Q: The target is a Fido domain-containing protein from the Terrabacteria group.

Target sequence: MGAAHEPVQPYLILPHMVDLMKRYQESDEHIVLRLAKFHIEFEGIHPFINGNGRTGRLLVNLELMKAGYPPINIKFTYRINYYLAFDEYFVNHNLSAMTKLFSGYVNERLDIYLSMLSD

Starting binder sequence: MEFLNLESKKRQKKFKLIPKIIKELAKELQGLAEKIQNQLKSGNFGSSPNQEDLDEFEKFQQTDFLKQYKESAKEQQ

The predicted pose of the binder on its target:
């Protein structure tokens, strides 16, 4: 699950979060790739006692909507592909699996939102 | 280079409308999200975000936002 990695020690949480937020703000990569990386690293830092999953999802969706994309549903408590993508990043330093998942979620929601527009 | 046909132009127009509507509706979320963003910026990680606020935001994103998008899309066309 998203909290499978041990949380960062309390005295290191703020420095790790500051670094994460700075790297996200400074990145000029595509928004979906930026958010996939942010999501994995946020959940890996695990900054709060509770609510990290929902907070992480909220932050991703807020940034998506600010960029003009529909919010996505990242409910993964029982989705093996999410946890494999998480491990792939931390073990093999490969973001592509999570980026593919996020791209699929965004495309799925875009199709729904497109279908609601009249010709 | 591909030639745009009428169907392609309609699709391009739809793709441009979606971000416009979403950004307008996203302004309604700023109040709900602001508490959590302020907590992140202040470094106050010793307390958890309010669970009811998180649940409300998630419900709005997944259900109420889609309903409001439908109404806005209808009005824009």
């Amino acid at each position: 699950m998203g909290a499978a990695h041990e949380p960062v020690q309390p005295y290191l949480i703020l420095p790790h979060m500051v670094d994460l937020m700075k790297r996200y703000q400074e990145s000029d990569e595509h928004i979906v790739l930026r958010l996939a990386k942010f999501h994995i690293e946020f959940e890996g830092i695990h900054p709060f006692i509770n609510g990290n999953g929902r907070t992480g999802r909220l932050l991703v969706n807020l940034e998506l909507m600010k960029a003009g994309y529909p919010p996505i549903n990242i409910k993964f408590t029982y989705r093996i592909n999410y946890y494999l993508a998480f491990d792939e990043y931390f073990v093999n330093h490969n973001l592509s699996a999570m980026t593919k998942l996020f791209s699929g979620y965004v495309n799925e929601r875009l199709d729904i939102y497109l279908s609601m527009l009249s010709d | 280079m591909e030639f745009l046909n009428l169907e392609s132009k309609k699709r391009q127009k739809k793709f441009k409308l979606i971000p416009k509507i979403i950004k307008e509706l996203a302004k309604e979320l700023q109040g709900l999200a602001e508490k959590i963003q302020n907590q992140l910026k202040s470094g106050n990680f010793g307390s958890s975000p309010n669970q009811e606020d998180l649940d409300e935001f998630e419900k709005f994103q997944q259900t109420d936002f889609l309903k409001q998008y439908k109404e806005s899309a209808k009005e824009q066309q």

A: All structures and binding effects here are computed predictions, not experimental findings.

Q: Does the binder bind better with proline 49 to tyrosine? This loop proline rests against the target's Phe48.

A: No, predicted binding is far worse. The tyrosine loses Phe48 and only grazes the target's Thr55. Proline's compact, rigid ring probably holds the loop in a shape that fits here. The starting design remains the incumbent.

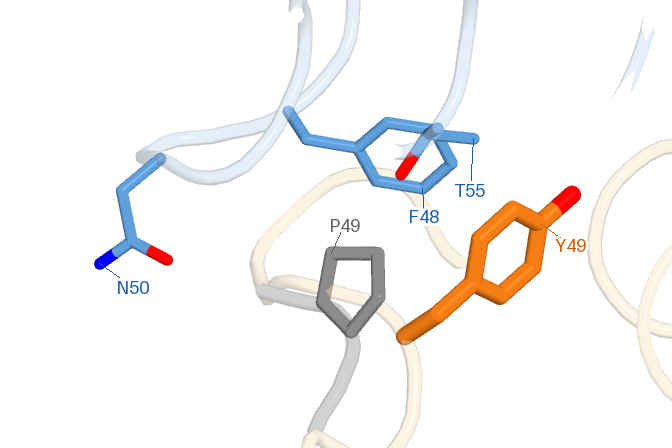
Proline 49 to tyrosine near the target's Phe48, Asn50 and Thr55, with the old side chain gray, the new one orange and target residues blue. The close-ups each come from a single predicted structure, whose polar contacts are dashed; only those that persist from model to model count as bonds in the text.

Q: Give me a call on glycine 43 to alanine, proline 49 to lysine and aspartate 55 to glutamate. On the target, the glycine brushes Leu14, the proline meets Phe48 and the aspartate pairs with Arg54.

A: Cut; predicted binding worsens sharply, and no reliable complex emerges. Losing the proline again is a plausible cause, but the other mutations may contribute.

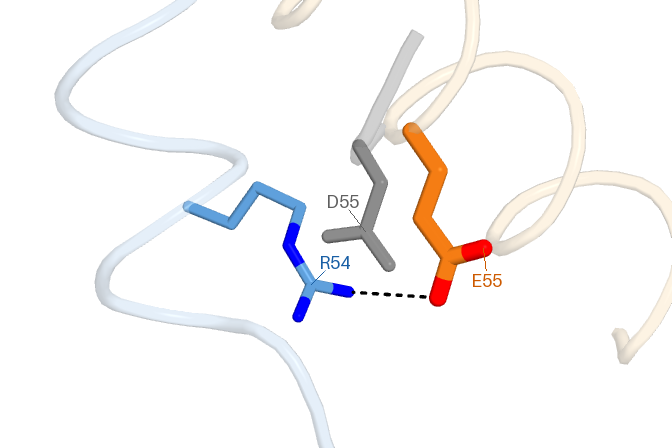
Aspartate 55 to glutamate beside the target's Arg54.

Q: How does a candidate with phenylalanine 45 to tryptophan, leucine 54 to isoleucine and phenylalanine 57 to glutamate compare? Binder Phe45 sits among the target's Ile13, Leu14, Met17, Pro47 and Phe48; the other two touch its Arg54 and Leu58, respectively.

A: It falls far short in predicted affinity, with no dependable placement on the target. Tryptophan may crowd the pocket, or glutamate may put charge against a greasy surface.

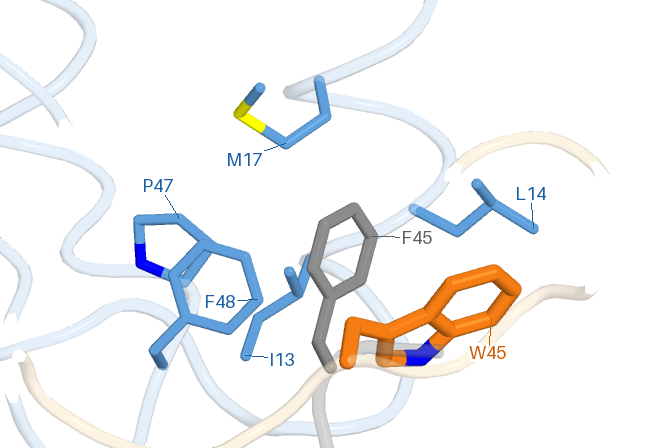
Phenylalanine 45 to tryptophan, overlaid on the earlier design's pose, among the target's Ile13, Leu14, Met17, Pro47 and Phe48.

Q: Do alanine 33 to glycine, glutamine 51 to methionine and phenylalanine 65 to methionine improve binding? The alanine contacts the target's Leu62, the glutamine skims its Arg54, and the phenylalanine lies on its Met65, Pro71 and Tyr113.

A: No, the prediction is about the same, so the incumbent stays. On the target, the glycine nearly loses Leu62, the methionine at 51 reaches Asn50, and the one at 65 keeps Met65 and Pro71. Another nonpolar side chain apparently serves at 65.

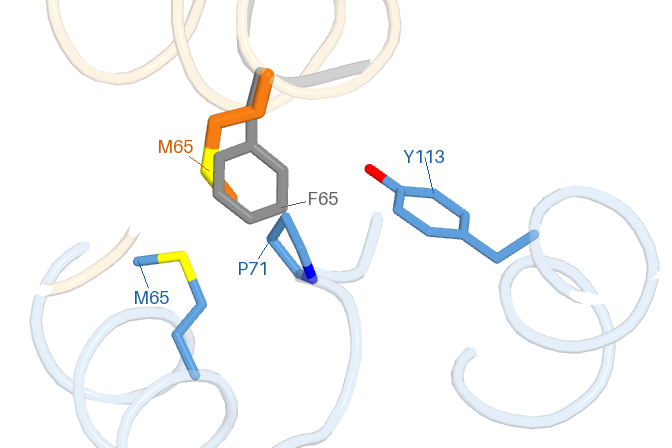
Phenylalanine 65 to methionine beside the target's Met65, Pro71 and Tyr113.

Q: Keep or cut isoleucine 18 to valine, leucine 40 to alanine and tyrosine 69 to threonine? The isoleucine touches the target's Tyr113, Leu114 and Leu117, and the leucine its Phe48 and Leu59. The tyrosine contacts its Tyr113 and Met116, hydrogen bonding to the former's backbone.

A: Cut; modelled binding is far worse, without a trustworthy pose. Each side chain shrinks, so the combined loss of nonpolar packing is the likely problem.

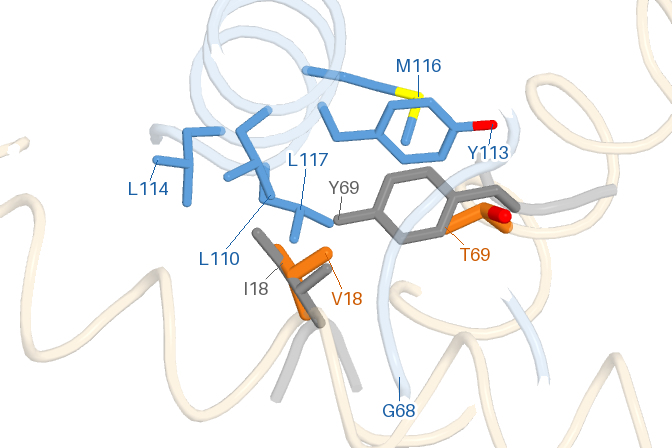
Isoleucine 18 to valine and tyrosine 69 to threonine near the target's Tyr113, Leu114, Met116 and Leu117.

Q: How do aspartate 55 to threonine and glutamate 58 to aspartate compare with the incumbent? These second-helix acids form salt bridges with the target's Arg54 and Arg57, respectively.

A: They fall short in predicted affinity. The threonine only hydrogen bonds to the target's Arg54, which the shorter acid scarcely reaches. Giving up both salt bridges together probably accounts for it.

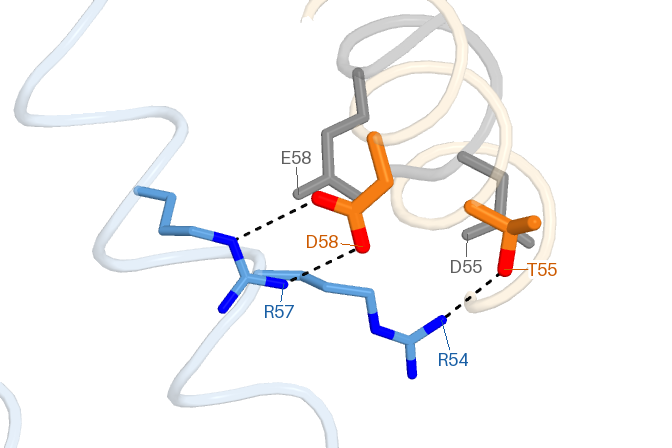
Aspartate 55 to threonine and glutamate 58 to aspartate near the target's Arg54 and Arg57.

Q: Is binding better with glutamine 39 to phenylalanine and phenylalanine 65 to tyrosine? The glutamine leans on the target's Phe48, and the phenylalanine on its Met65, Pro71 and Tyr113.

A: No, it is predicted to be worse. Binder Phe39 retains the target's Phe48, but binder Tyr65 keeps only Pro71. Its hydroxyl may suit this nonpolar patch poorly, though neither mutation is isolated.

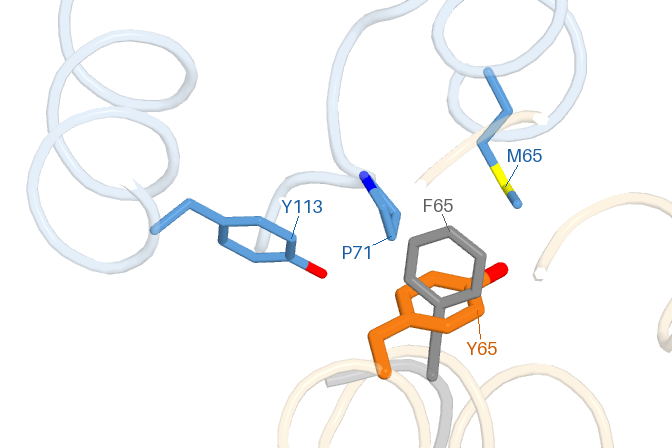
Phenylalanine 65 to tyrosine beside the target's Met65, Pro71 and Tyr113.

Q: What is your call on tyrosine 69 to phenylalanine? This second-helix residue hydrogen bonds to the backbone of the target's Tyr113 and lies against that residue and Met116.

A: Keep; predicted binding improves, making this the incumbent. The hydrogen bond goes, but the ring holds both neighbors and adds the target's Leu117. Burying a hydroxyl costs it contact with water, so a plain ring probably settles more easily here.

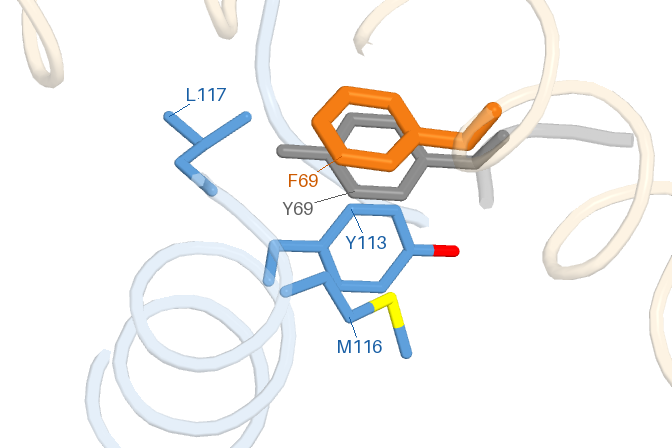
Tyrosine 69 to phenylalanine beside the target's Tyr113, Met116 and Leu117.

Q: How does isoleucine 22 to glutamine compare? This first-helix residue nestles among the target's Met65, Gly68, Tyr69, Pro70 and Tyr113.

A: Its predicted affinity falls far below the incumbent's. Glutamine only brushes the target's Met65 and Gly68, and binder Lys14, Leu17 and Ile18 also lose contacts. The branched hydrocarbon seems to anchor this stretch of helix as a polar amide cannot.

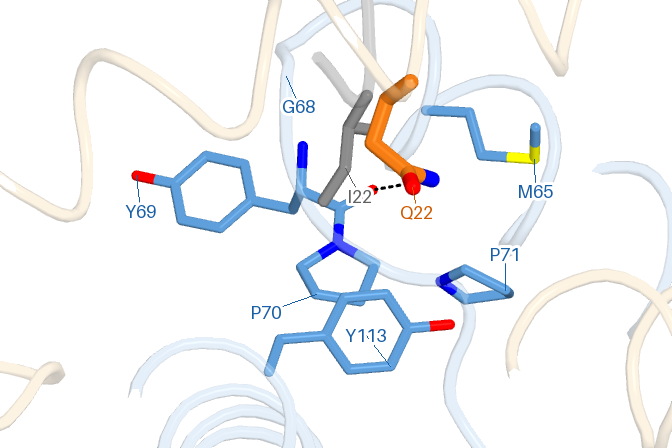
Isoleucine 22 to glutamine among the target's Met65, Gly68, Tyr69, Pro70, Pro71 and Tyr113.

Q: Do glutamine 39 to tyrosine and phenylalanine 45 to tyrosine help? Both touch the target's Phe48, and the phenylalanine also meets its Ile13, Leu14, Met17 and Pro47.

A: No, modelled binding is about the same, and the incumbent stands. Both tyrosines preserve the old contacts, suggesting that these sites have room for a hydroxyl.

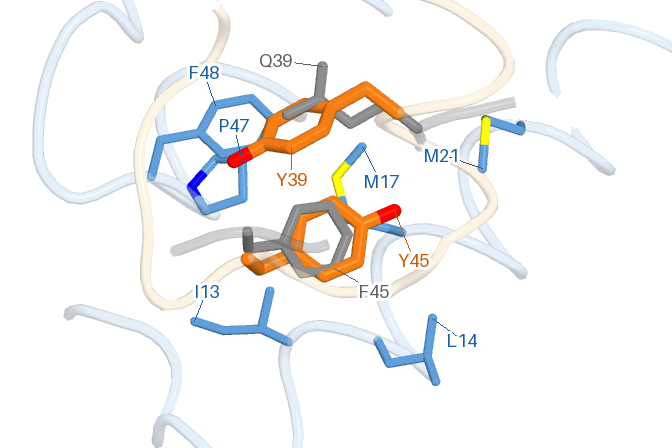
Glutamine 39 to tyrosine and phenylalanine 45 to tyrosine near the target's Ile13, Leu14, Met17, Pro47 and Phe48.

Q: Give me a call on glutamine 37 to glutamate and leucine 66 to phenylalanine. The glutamine grazes the target's Glu63 and Lys66; the leucine contacts its Tyr113 and Met116.

A: Cut; predicted binding worsens. The ring adds the target's Ile112, while the glutamate sits near its like-charged Glu63. Either repulsion or awkward bulk could outweigh the extra packing.

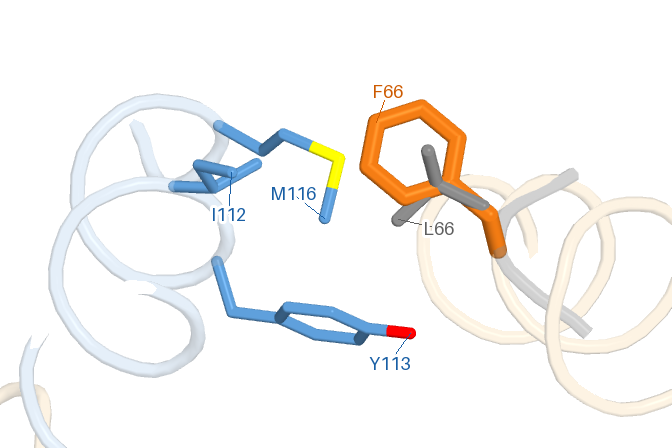
Leucine 66 to phenylalanine beside the target's Ile112, Tyr113 and Met116.

Q: How does glutamine 39 to phenylalanine with leucine 66 to aspartate compare? The old residues rest on the target's Phe48 and on its Tyr113 and Met116, respectively.

A: It outperforms the incumbent in predicted affinity and replaces it. Both positions keep their packing, and the aspartate adds a salt bridge to the target's Arg109 and a hydrogen bond to its Tyr113. Those polar partners may explain the gain, but so may the new ring against Phe48.

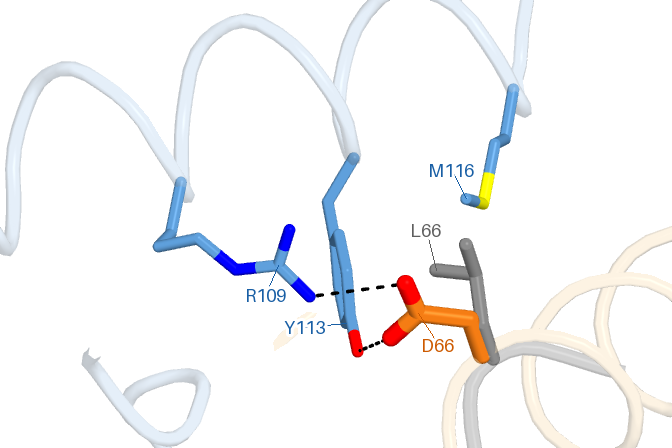
Leucine 66 to aspartate beside the target's Arg109, Tyr113 and Met116.

Q: Does binding improve with glutamine 51 to glutamate and phenylalanine 65 to valine? The glutamine now hydrogen bonds to the target's Arg54, and the phenylalanine covers its Met65, Pro71 and Tyr113.

A: No, the prediction is about level, so neither is retained. Glutamate forms a salt bridge with Arg54, while valine loses Tyr113. The effects may cancel, or both may be small.

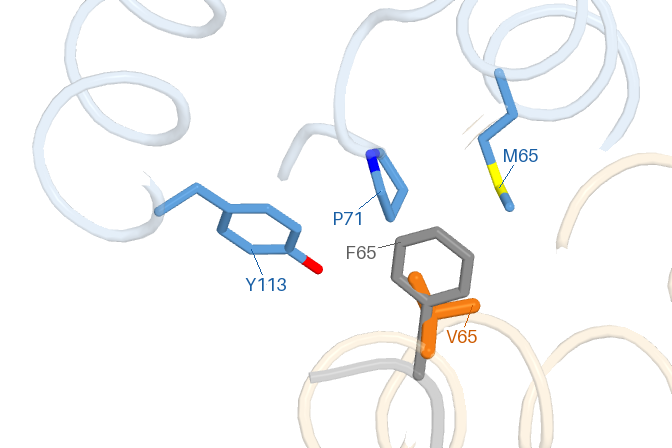
Phenylalanine 65 to valine beside the target's Met65, Pro71 and Tyr113.

Q: Keep or cut glycine 43 to leucine? This loop residue only just reaches the target's Leu14.

A: Cut; predicted binding worsens. The leucine does settle against Leu14, so contacts do not explain the loss. The loop may need a backbone bend that glycine adopts more readily.

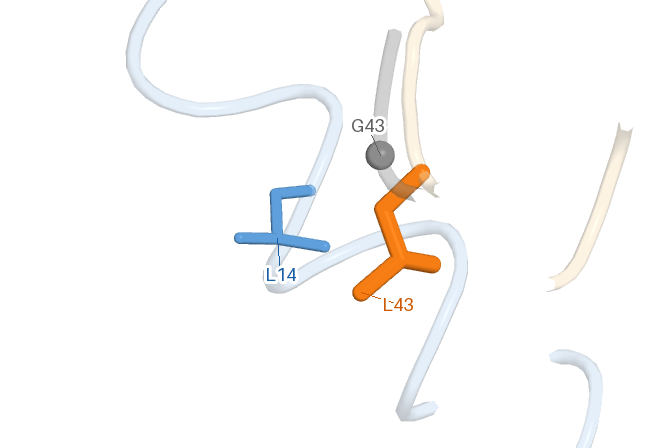
Glycine 43 to leucine beside the target's Leu14.

Q: How do proline 19 to lysine, glutamine 37 to glutamate and glutamine 61 to phenylalanine compare? The proline touches the target's Gly68, and binder Gln37 has no stable partner. Binder Gln61 meets the target's Pro71 and hydrogen bonds to its Asn61 and Ile72 backbone.

A: They outperform the incumbent in predicted affinity, and all carry forward. Lysine keeps Gly68, and glutamate pairs with the target's Lys66 despite nearby Glu63. The ring spreads across the target's Leu58, Asn61, Met65 and Pro71. Broader packing, the salt bridge or removing a helix proline could each contribute.

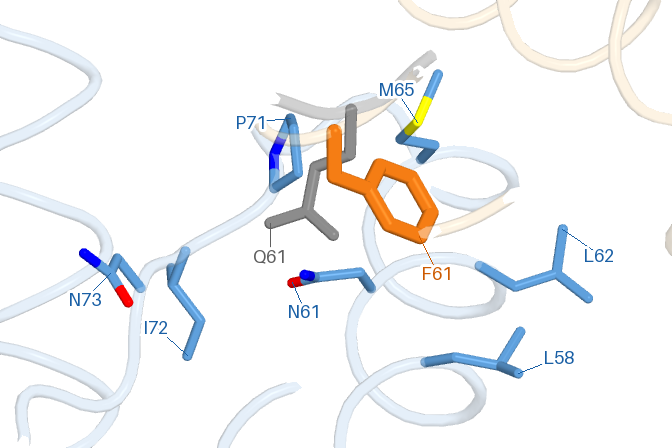
Glutamine 61 to phenylalanine near the target's Leu58, Asn61, Leu62, Met65 and Pro71.

Q: Is binding better with isoleucine 18 to valine, lysine 23 to methionine and aspartate 66 to proline? On the target, the isoleucine touches Tyr113, Leu114 and Leu117, the lysine Ala67 and Gly68, and the aspartate Arg109 and Tyr113.

A: No, it is predicted to be about the same; the incumbent stays. Valine loses Tyr113, methionine loses Ala67, and proline gives up the salt bridge and hydrogen bond. The contacts do not explain this tolerance, which cautions against crediting binder Asp66 alone for the earlier gain.

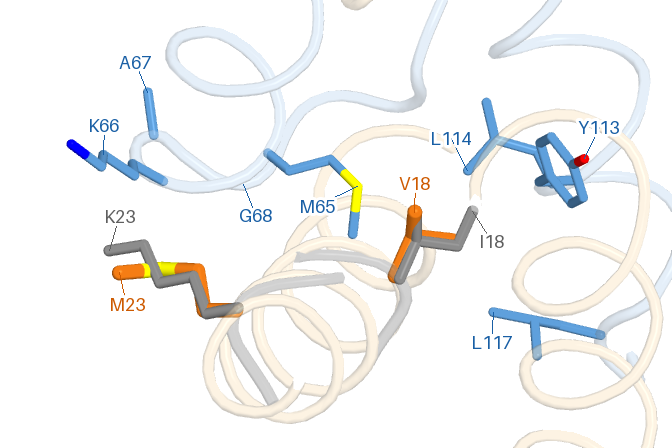
Isoleucine 18 to valine and lysine 23 to methionine near the target's Met65, Ala67, Gly68, Tyr113, Leu114 and Leu117.

Q: Your call on leucine 40 to phenylalanine and glutamate 58 to aspartate? The leucine contacts the target's Phe48 and Leu59, and the glutamate now pairs with its Arg54.

A: Indifferent; predicted binding is flat, so neither carries forward. Aspartate keeps the salt bridge, and the ring additionally reaches the target's Met17, Met21, Phe42 and Thr55. Leucine may already fill this site adequately.

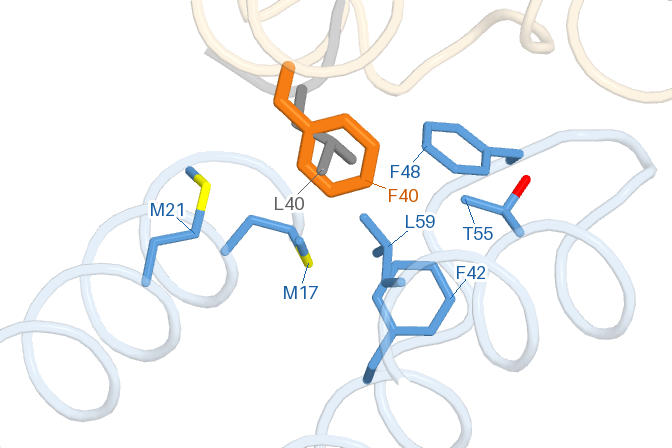
Leucine 40 to phenylalanine among the target's Met17, Met21, Phe42, Phe48, Thr55 and Leu59.

Q: How does leucine 17 to phenylalanine compare? This first-helix leucine lies against the target's Leu117.

A: It closely matches the incumbent in predicted affinity and is not retained. The ring touches the same residue, so its extra bulk seems to add little.

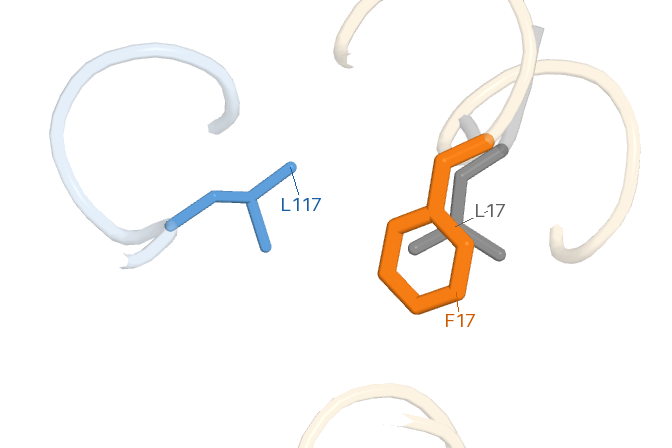
Leucine 17 to phenylalanine beside the target's Leu117.

Q: Which design is best overall?

A: The incumbent carrying Lys19, Glu37, Phe39, Phe61, Asp66 and Phe69. It has a confidently modelled interface and is predicted to bind far better than the start.

Final sequence: MEFLNLESKKRQKKFKLIKKIIKELAKELQGLAEKIENFLKSGNFGSSPNQEDLDEFEKFFQTDFDKQFKESAKEQQ

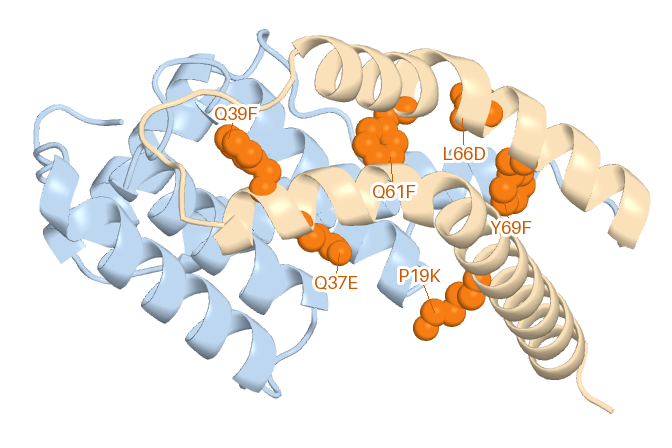
The final complex, with the target pale blue, the binder pale orange and side chains that differ from the start as orange spheres.

Q: What does this target want from a binder?

A: The predictions favor nonpolar side chains along both helices. The clearest cases are binder Ile22, against the target's Met65 and Gly68 to Pro70, and binder Phe69, against its Tyr113 and Met116. Binder Ile18, Leu40, Phe61 and Phe65 extend that surface, though their individual contributions are uncertain.

In the loop, they favor Gly43, Pro49 and a ring at 45, with binder Phe39 nearby on the target's Phe48. Acids at binder positions 55 and 58 complement the target's Arg54, while those at 37 and 66 pair with its Lys66 and Arg109, with less certain benefit.

They disfavor a polar amide at 22, bulk at 43, replacing Pro49, shrinking several packed side chains at once, losing the salt bridges at 55 and 58 together, and possibly a hydroxyl at 65. Extra contacts alone do not reliably improve predicted binding.